The target is a type II toxin-antitoxin system VapC family toxin from Desulfocurvibacter africanus.

Target sequence: MASRLLLDTCALLWWFGNPGKLSAAARQAIEESDLLVSAVSGYEIALKINLGKLELSMDLGELLVAVKAYPGMRPLPVTMEHAAMAGALPFTHKDPFDRIIVAQAKVEGVKIVTSDAVFEEYGVGVVW

Starting nanobody, numbered sequentially along the chain: QVQLQQSGGGLVQAGGSLRLSCAASGRTFSLSTMGWFRQAPGKEREFVGGISGGGSFATYADSVRGRFTISRDDAKATVYLQMNSLKPEDTAVYYCATADEDGDFFLKKSGLIWGQGTQVTVSS

This is the structural model for those sequences.
């Protein structure tokens, strides 16, 4: 019954930390759907903390517990199929994290909650 | 402009319970994430927990999970922290906080609005 949505890293952080930054359509879609959070978002957050480009109010581990505890949300591992699809995407200047997220959305047949409309150039649905 | 007014707090025996309140005034943030930090003497302010306006989902620091509960009453623009099974190490000044229009409650370098602080002391 419920459809599935893949959250990008920014959408995840806004949903937890300030849902008012999301559009009404995005908030409604999130509330009505099962949610996937790519393992690459965990990597992206950890990397940015290590580089000094992001500071959380909590430990990263506490955030990851919150993802697992949120009803209808679950981590999405990066599979060989996801990785191969990501590597095969047409050449662009795209962030490696974005390529994996797009590939996962394509393989899993889901839309992405993201403010970045460029994802639509890969033929994936976007919600924002 | 949002202002946060805290109430509750005080002295309680170990194993006891206490409830803190934090009321927002100025405007209502039904979609805002609100929550609590605490600061023990000589320590940096640390995250205790937060509750999202969307979906009413609460997140907790590992040290308080299972013992503390955050709830909200949007009609009163108030967030509550129910503290059970209190331990002496919970002794701290507790601050409520919310993200301003451009902030994110879970990001340190974002705009947070703070309450005045409430002392909680847990005796052994």
């Amino acid at each position: 019954m419920a459809s599935r949505l893949l959250l990008d890293t920014c959408a995840l952080l806004w949903w937890f930390g300030n849902p008012g930054k999301l559009s009404a359509a995005a908030r409604q879609a999130i509330e009505e759907s099962d949610l996937l959070v790519s393992a690459v978002s965990g990597y992206e957050i950890a990397l940015k903390i290590n580089l000094g480009k992001l500071e959380l109010s909590m430990d990263l581990g506490e955030l990851l517990v919150a993802v697992k505890a949120y009803p209808g949300m679950r981590p999405l591992p990066v599979t060989m199929e996801h990785a191969a699809m990501a590597g095969a995407l047409p050449f662009t200047h795209k962030d490696p994290f974005d390529r994996i997220i797009v590939a996962q959305a394509k393989v899993e047949g889901v839309k992405i909650v993201t403010s970045d409309a460029v994802f639509e150039e890969y033929g994936v649905g976007v919600v924002w | 402009q949002v202002q946060l007014q805290q109430s509750g707090g005080g002295l309680v025996q170990a194993g006891g319970s206490l409830r803190l309140s934090c009321a927002a005034s100025g405007r209502t943030f039904s979609l805002s994430t609100m929550g609590w930090f605490r600061q023990a003497p000589g320590k940096e302010r640390e995250f205790v927990g937060g509750i999202s306006g969307g979906g009413s989902f609460a997140t907790y620091a590992d040290s308080v999970r299972g013992r503390f509960t955050i709830s909200r009453d949007d009609a009163k623009a108030t967030v509550y922290l129910q503290m059970n099974s209190l331990k002496p190490e919970d002794t701290a000044v507790y601050y409520c906080a919310t993200a301003d229009e451009d902030g994110d409650f879970f990001l340190k370098k974002s705009g947070l609005i703070w309450g005045q602080g409430t002392q909680v002391t847990v005796s052994s």

All structures and binding changes described here were predicted by computation, and none was observed experimentally.

The first round made the substitution F57Y in the binder's CDR2, where Phe57 lay against the target's Phe16, Ala66, Ala69, Tyr70 and Pro71. When tyrosine was put there, predicted affinity fell. Tyr57 kept these contacts except Phe16, which the binder's Thr33 now touched. The added hydroxyl probably suited this largely nonpolar patch poorly, and the starting sequence remained the working design.

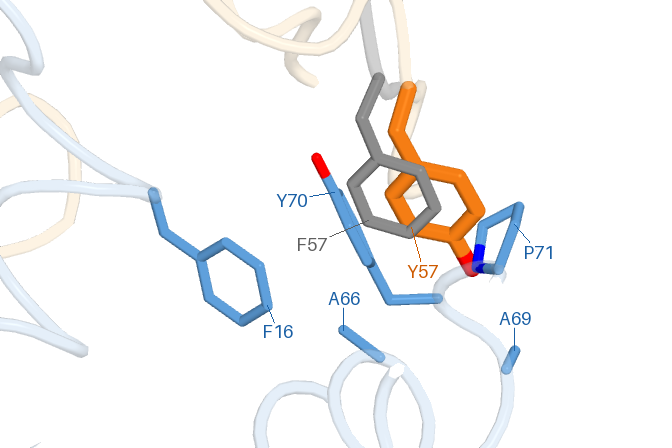
F57Y beside target Phe16, Ala66, Ala69, Tyr70 and Pro71, with the old side chain gray, the new one orange and the target's residues blue. Only one of the repeated predictions is pictured each time, with dashes for its possible hydrogen bonds; some don't hold up in repeat predictions, and the text doesn't count them.

Next came E101P in CDR3, where Glu101 only grazed the target's Asn18 and Lys21. Once it was introduced, the modelled interaction weakened. Pro101 gained a backbone hydrogen bond to Asn18, so the contacts do not explain the loss. Proline may have strained the loop, and it was not kept.

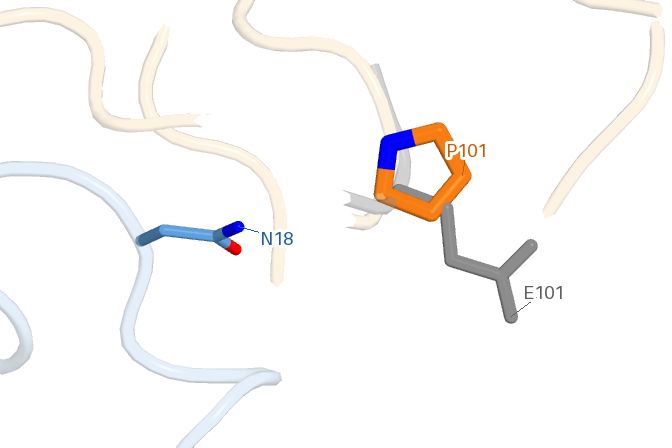
E101P with target Asn18.

The third round combined L31T in CDR1 with G103S in CDR3. Leu31 had rested on the target's Gly20 and Arg27, and the backbone of Gly103 had hydrogen-bonded to Asn18. The effect on predicted binding was strongly detrimental. The complex could not be modelled reliably, leaving no contacts to interpret and no way to divide the blame. Both were discarded.

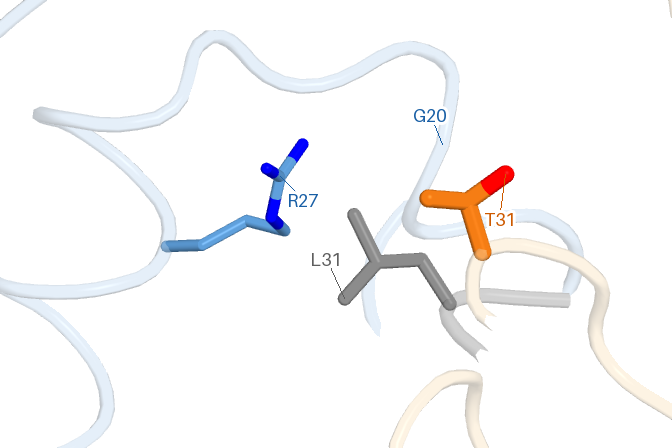
L31T with target Gly20 and Arg27.

F57P and T59L were tried together in CDR2, replacing the ring on the Phe16 patch and a threonine that touched the target's Met58 and Ala66. Relative to the working design, the pair was predicted to bind worse and was dropped. Pro57 reached only Tyr70 and Pro71, while Leu59 met Phe16 and Ala66. Lost aromatic coverage is a plausible cause, though neither substitution was tested alone.

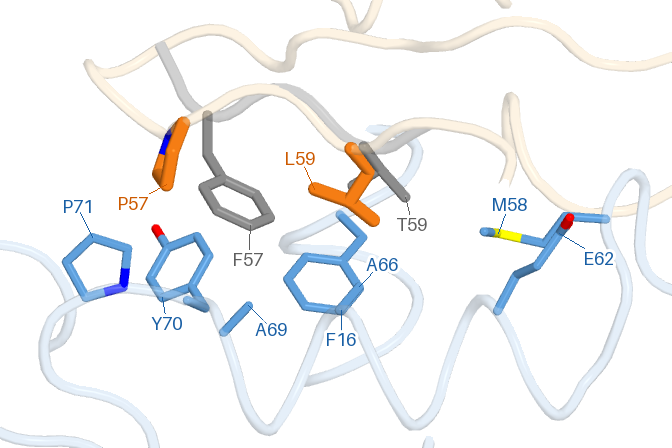
F57P and T59L among target Phe16, Met58, Glu62, Ala66, Ala69, Tyr70 and Pro71.

The fifth round made D102L, at a CDR3 aspartate that formed a salt bridge with the target's Lys21. Against the target, this variant was computed to perform worse than the working design. Leu102 held Lys21 only through a backbone hydrogen bond. Placing a bulky nonpolar group beside a charge, while also removing the ion pair, may have been the cost. Asp102 stayed.

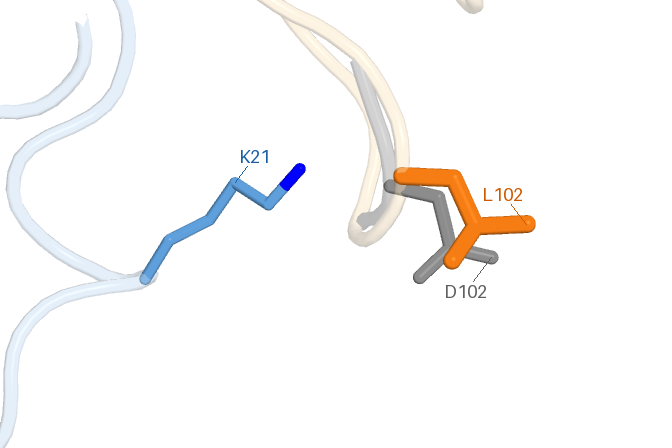
D102L with target Lys21.

D104N changed a CDR3 aspartate that sat against the target's Gly17. With asparagine in the binder, predicted affinity rose. Asn104 hydrogen-bonded to the backbone of Leu13 and contacted Trp14 as well as Gly17, while the binder's Phe106 picked up target Leu63. An amide can donate a hydrogen bond to a backbone carbonyl, as a charged carboxylate cannot, and it is easier to bury against a helix. That likely explains the gain, and D104N joined the working design.

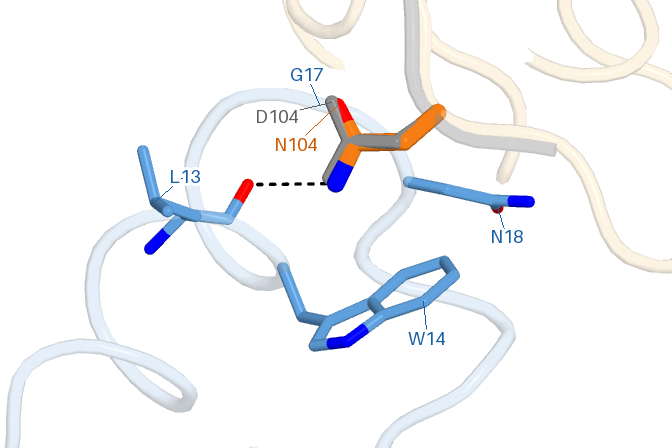
D104N with target Leu13, Trp14, Gly17 and Asn18.

The seventh round paired G55P with T59I in CDR2. Gly55 had no lasting contact with the target, and Thr59 now touched just Ala66. Once both were introduced, the modelled interaction strengthened. Pro55 settled against Trp15 and Tyr70, and Ile59 against Phe16 and Ala66. Elsewhere, binder Thr33 gained a hydrogen bond to the Gly17 backbone, while Phe106 lost Leu63 and Leu107 lost its backbone bond to target Ser57. Fuller coverage of the hydrophobic surface probably outweighed those losses, and both substitutions were carried forward.

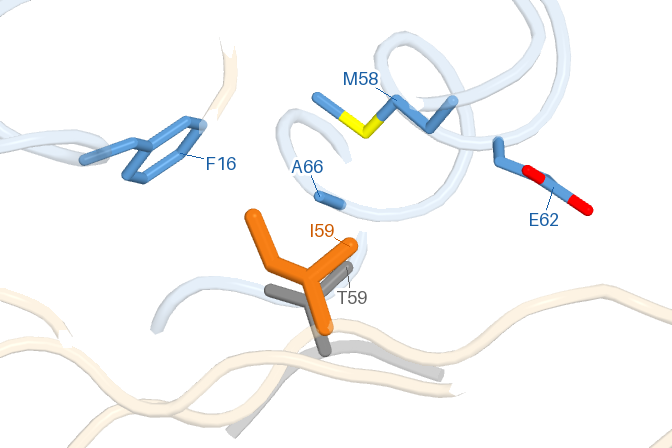
T59I with target Phe16, Met58, Glu62 and Ala66.

L107I altered a CDR3 leucine that by then only brushed the target loop from Leu54 to Ser57. Its effect on predicted binding was neutral. Ile107 contacted Leu54, and the neighboring binder Lys108 reached Ser57. These contacts at the edge of the site apparently added little, so Leu107 was retained.

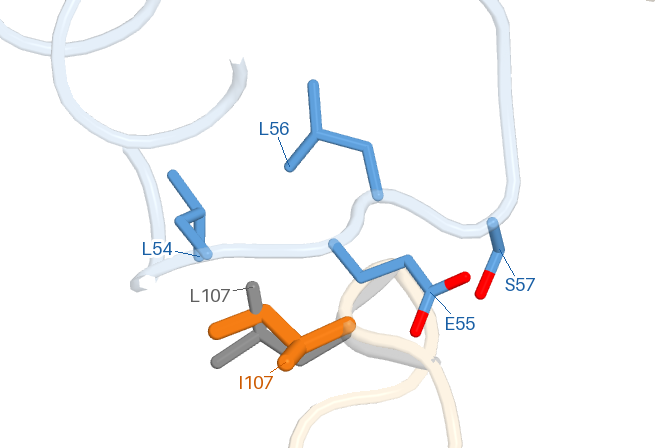
L107I with target Leu54, Glu55, Leu56 and Ser57.

The ninth round combined L31D with G103T. Leu31 shared a backbone hydrogen bond with the target's Gly20 and lay on Gly20 and Arg27, while Gly103 bonded to Asn18. Relative to the working design, the pair was expected to bind about the same. Both backbone bonds survived, Asp31 formed a salt bridge with Arg27, and binder Ser52 touched Pro19. The ion pair may simply have replaced leucine's packing, or offset a cost from Thr103. Neither substitution was adopted.

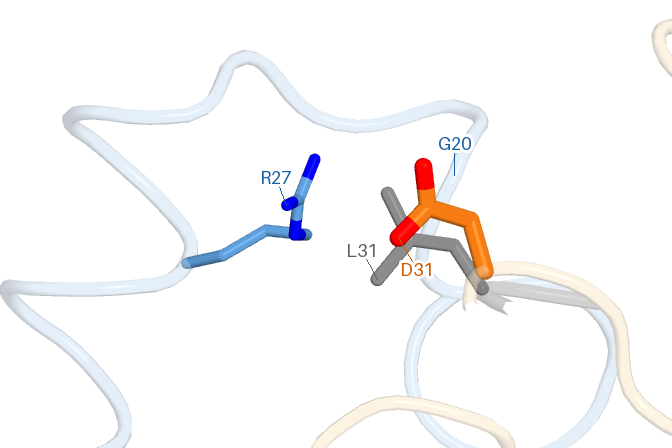
L31D with target Gly20 and Arg27.

D102E lengthened the acidic side chain paired with the target's Lys21. In the predictions, the variant performed on par with the working design. Glu102 kept the salt bridge, presumably because a flexible lysine can meet either acid. The working design was unchanged.

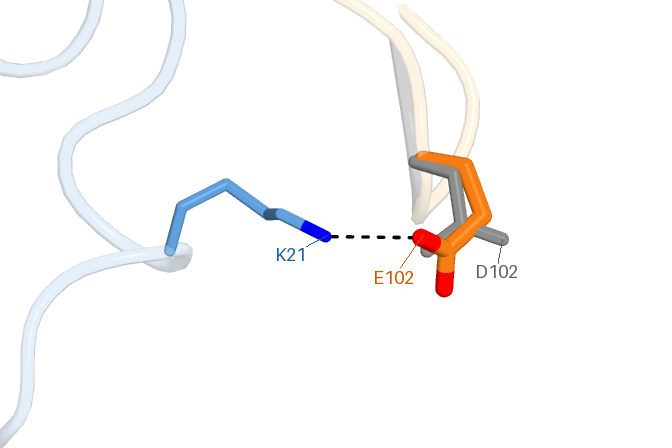
D102E with target Lys21.

The eleventh round made G103K and N104T, at the glycine bonded to the target's Asn18 and the asparagine bonded to Leu13. When these were put into the binder, predicted affinity fell sharply. Lys103 kept its backbone bond and Thr104 still touched Trp14 and Gly17, but the bond to Leu13 was gone. The binder's framework Asp62 also stopped packing against target Glu62. Losing the amide probably mattered, though a lysine near target Lys21 could have contributed. The pair was rejected.

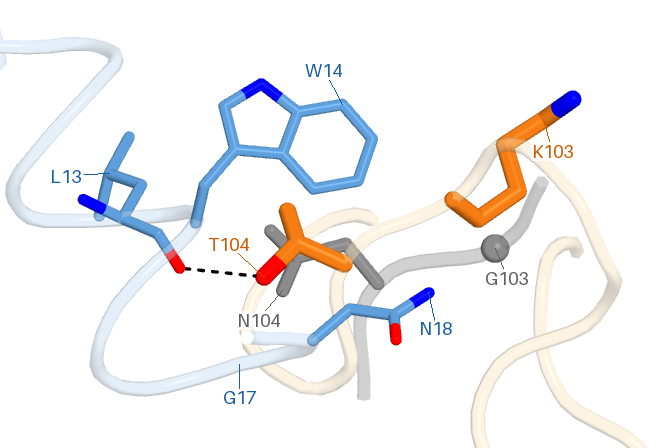
N104T and G103K with target Leu13, Trp14, Gly17 and Asn18.

G53D and N104V followed, changing a CDR2 glycine that skimmed the target's Pro19 and, again, the asparagine bonded to Leu13. Once they were introduced, the modelled interaction weakened greatly. Asp53 found no stable partner. Val104 kept Trp14 and Gly17 but lost the Leu13 bond, and binder Phe105 lost its backbone bond to Ser57. New contacts from binder Thr33, Ser52 and Leu107 did not compensate. The missing amide was again a suspect, although Asp53 could not be cleared, and neither was kept.

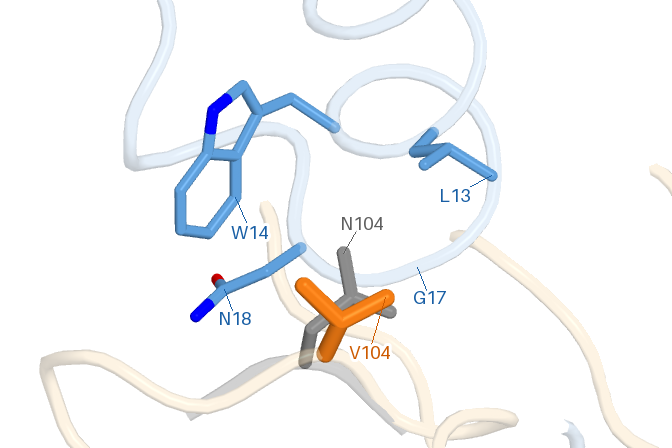
N104V with target Leu13, Trp14, Gly17 and Asn18.

The thirteenth round made A99V in CDR3, where Ala99 had only faint contact with the target's Gly17 and Asn18. The computed effect on binding was neutral. Val99 reached Asn18, but nonpolar bulk against a polar side chain seemed to offer little, and alanine stayed.

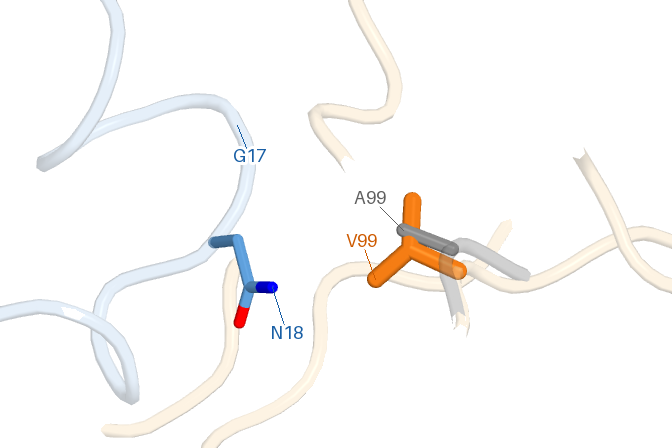
A99V with target Gly17 and Asn18.

G103S was then combined with L107P. Gly103 bonded to the target's Asn18, and Leu107 lay loosely along Leu54 to Ser57. Relative to the working design, the pair was predicted to bind far worse and was discarded. Ser103 preserved the backbone bond and Pro107 contacted Leu13 and Leu54, so the contacts do not account for the drop. Proline may have distorted CDR3. Serine at 103 had now appeared in two large losses, but never alone, and threonine had been tolerated there alongside L31D.

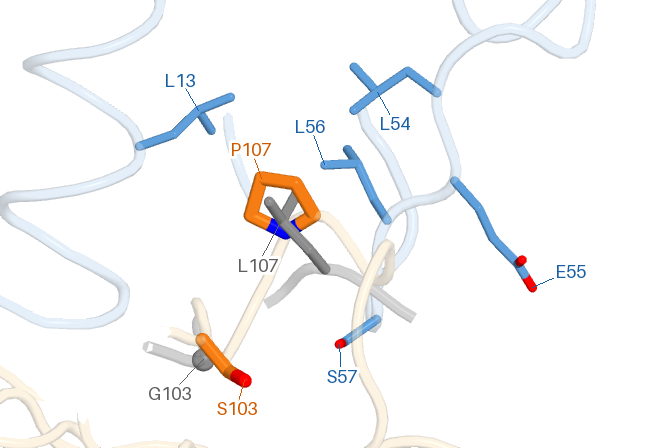
L107P and G103S with target Leu13 and the Leu54 to Ser57 loop.

The fifteenth round made I59M, where Ile59 sat on the target's Phe16 and Ala66. Against the target, the variant was computed to perform about as well as the working design. Met59 kept both contacts and added Met58. Binder Glu101 gained a backbone bond to Asn18, while Pro55 lost Tyr70. The site appeared to accept either hydrophobic shape, and Ile59 remained.

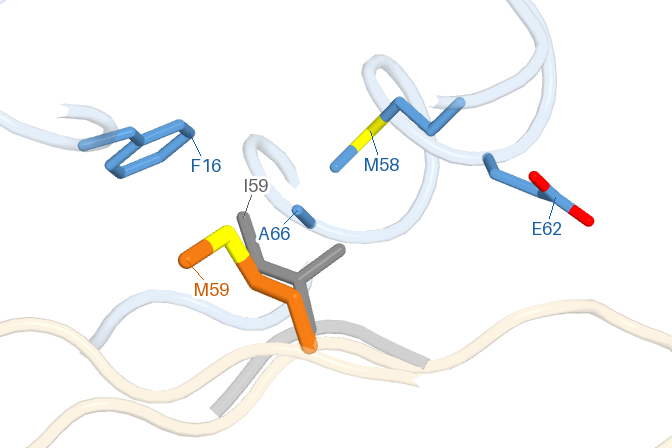
I59M with target Phe16, Met58, Glu62 and Ala66.

N104L by itself replaced the asparagine that bonded to the target's Leu13 and touched Trp14 and Gly17. With leucine in the binder, predicted affinity fell. Leu104 contacted all of those residues, and binder Ser52, Leu107 and Lys108 gained contacts too, but the Leu13 hydrogen bond vanished, as did the bond from Phe105 to Ser57. Since leucine is close to asparagine in size, this was the clearest sign that the position needed the amide as well as packing. Asn104 stayed.

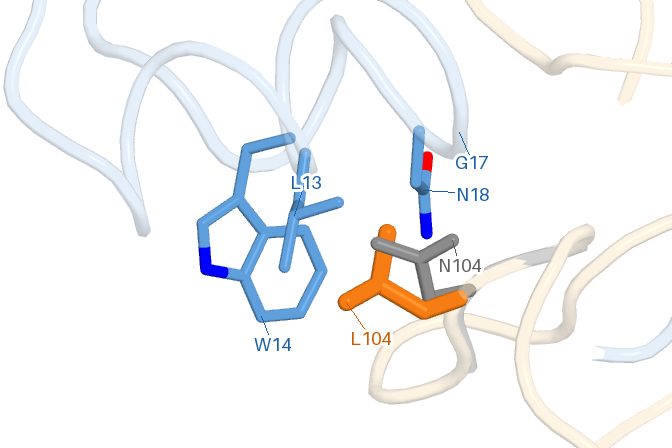
N104L with target Leu13, Trp14, Gly17 and Asn18.

The seventeenth round made P55S, at the proline resting on the target's Trp15 and Tyr70. Once it was introduced, the modelled interaction persisted essentially unaltered. Ser55 touched only Tyr70, while binder Ser52 hydrogen-bonded to the Trp15 backbone. Proline thus seemed dispensable, which hints that Ile59 supplied much of the earlier gain, though T59I was never tested alone. The working design kept Pro55.

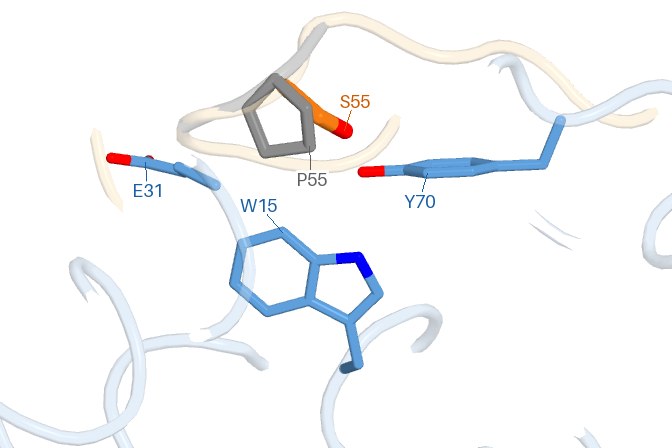
P55S with target Trp15, Glu31 and Tyr70.

D102A and F106Y were tried together in CDR3. Asp102 paired with the target's Lys21, while Phe106 lay on Phe16, Gly17 and Met58 and shared a backbone hydrogen bond with Ser57. The effect on predicted binding was neutral. Tyr106 reproduced the phenylalanine's contacts, and Ala102 gave up the salt bridge and merely grazed Trp14. Unless tyrosine masked a loss, the bridge was not essential, and the earlier cost of D102L may have owed more to leucine itself. Neither substitution was adopted.

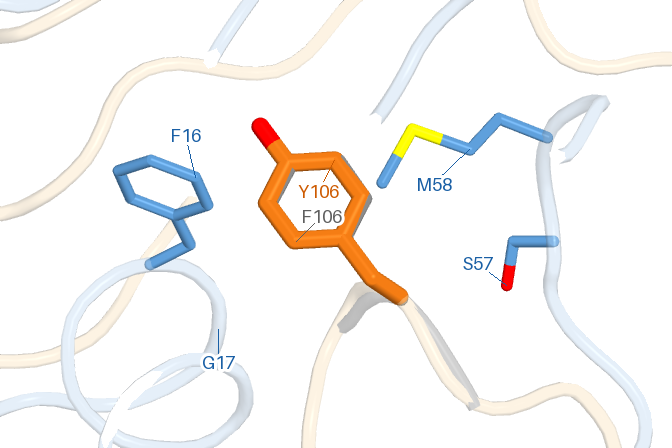
F106Y with target Phe16, Gly17, Ser57 and Met58.

The best design overall carried G55P, T59I and D104N. It had a confidently modelled interface and was predicted to bind far better than the starting nanobody.

Final sequence: QVQLQQSGGGLVQAGGSLRLSCAASGRTFSLSTMGWFRQAPGKEREFVGGISGGPSFAIYADSVRGRFTISRDDAKATVYLQMNSLKPEDTAVYYCATADEDGNFFLKKSGLIWGQGTQVTVSS

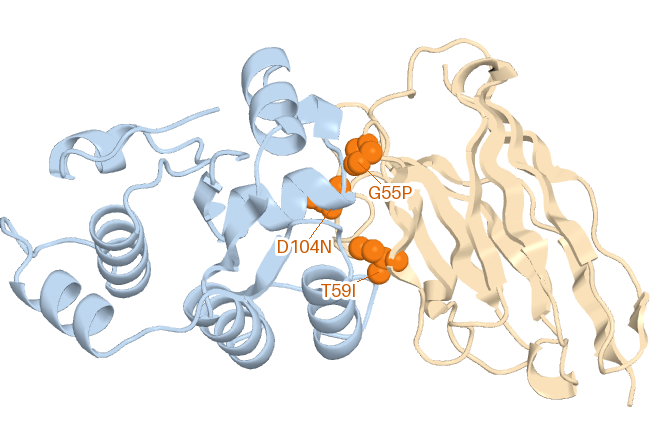
The whole final complex, with the target pale blue, the binder pale orange and the side chains changed by G55P, T59I and D104N as orange spheres.

The predictions favor a binder that hydrogen-bonds to the target's exposed backbone from Leu13 to Gly17 and covers the hydrophobic surface beside it. The clearest preference is for asparagine at binder position 104, whose neutral amide reaches the Leu13 backbone. Around target Phe16 and Ala66, they favor phenylalanine at 57 and a hydrophobic side chain such as isoleucine or methionine at 59. Position 106 carried an aromatic ring over Phe16, Gly17 and Met58 in every design. The modelled interface also rests on binder Thr33, on framework Phe37 and Phe47, and on CDR3 backbone bonds to target Gly17, Asn18, Glu55 and Ser57. Thr33, Phe37, Phe47 and Phe105 were never varied.

The margins look more permissive. Proline or serine served at binder position 55, alanine or valine at 99, either acid at 102, and leucine or isoleucine at 107. Salt bridges to target Lys21 and Arg27 showed no clear predicted advantage.

The predictions argue against aspartate or leucine at 104, tyrosine at 57, proline at 101 and leucine at 102. Threonine or valine at 104, serine or lysine at 103, proline at 57 or 107, threonine at 31, aspartate at 53 and leucine at 59 appeared only in losing pairs, so their individual costs remain uncertain. Extra contacts alone were a poor guide, and the predictions favor preserving the bond to Leu13 and the phenylalanine at 57 over adding packing at the edges.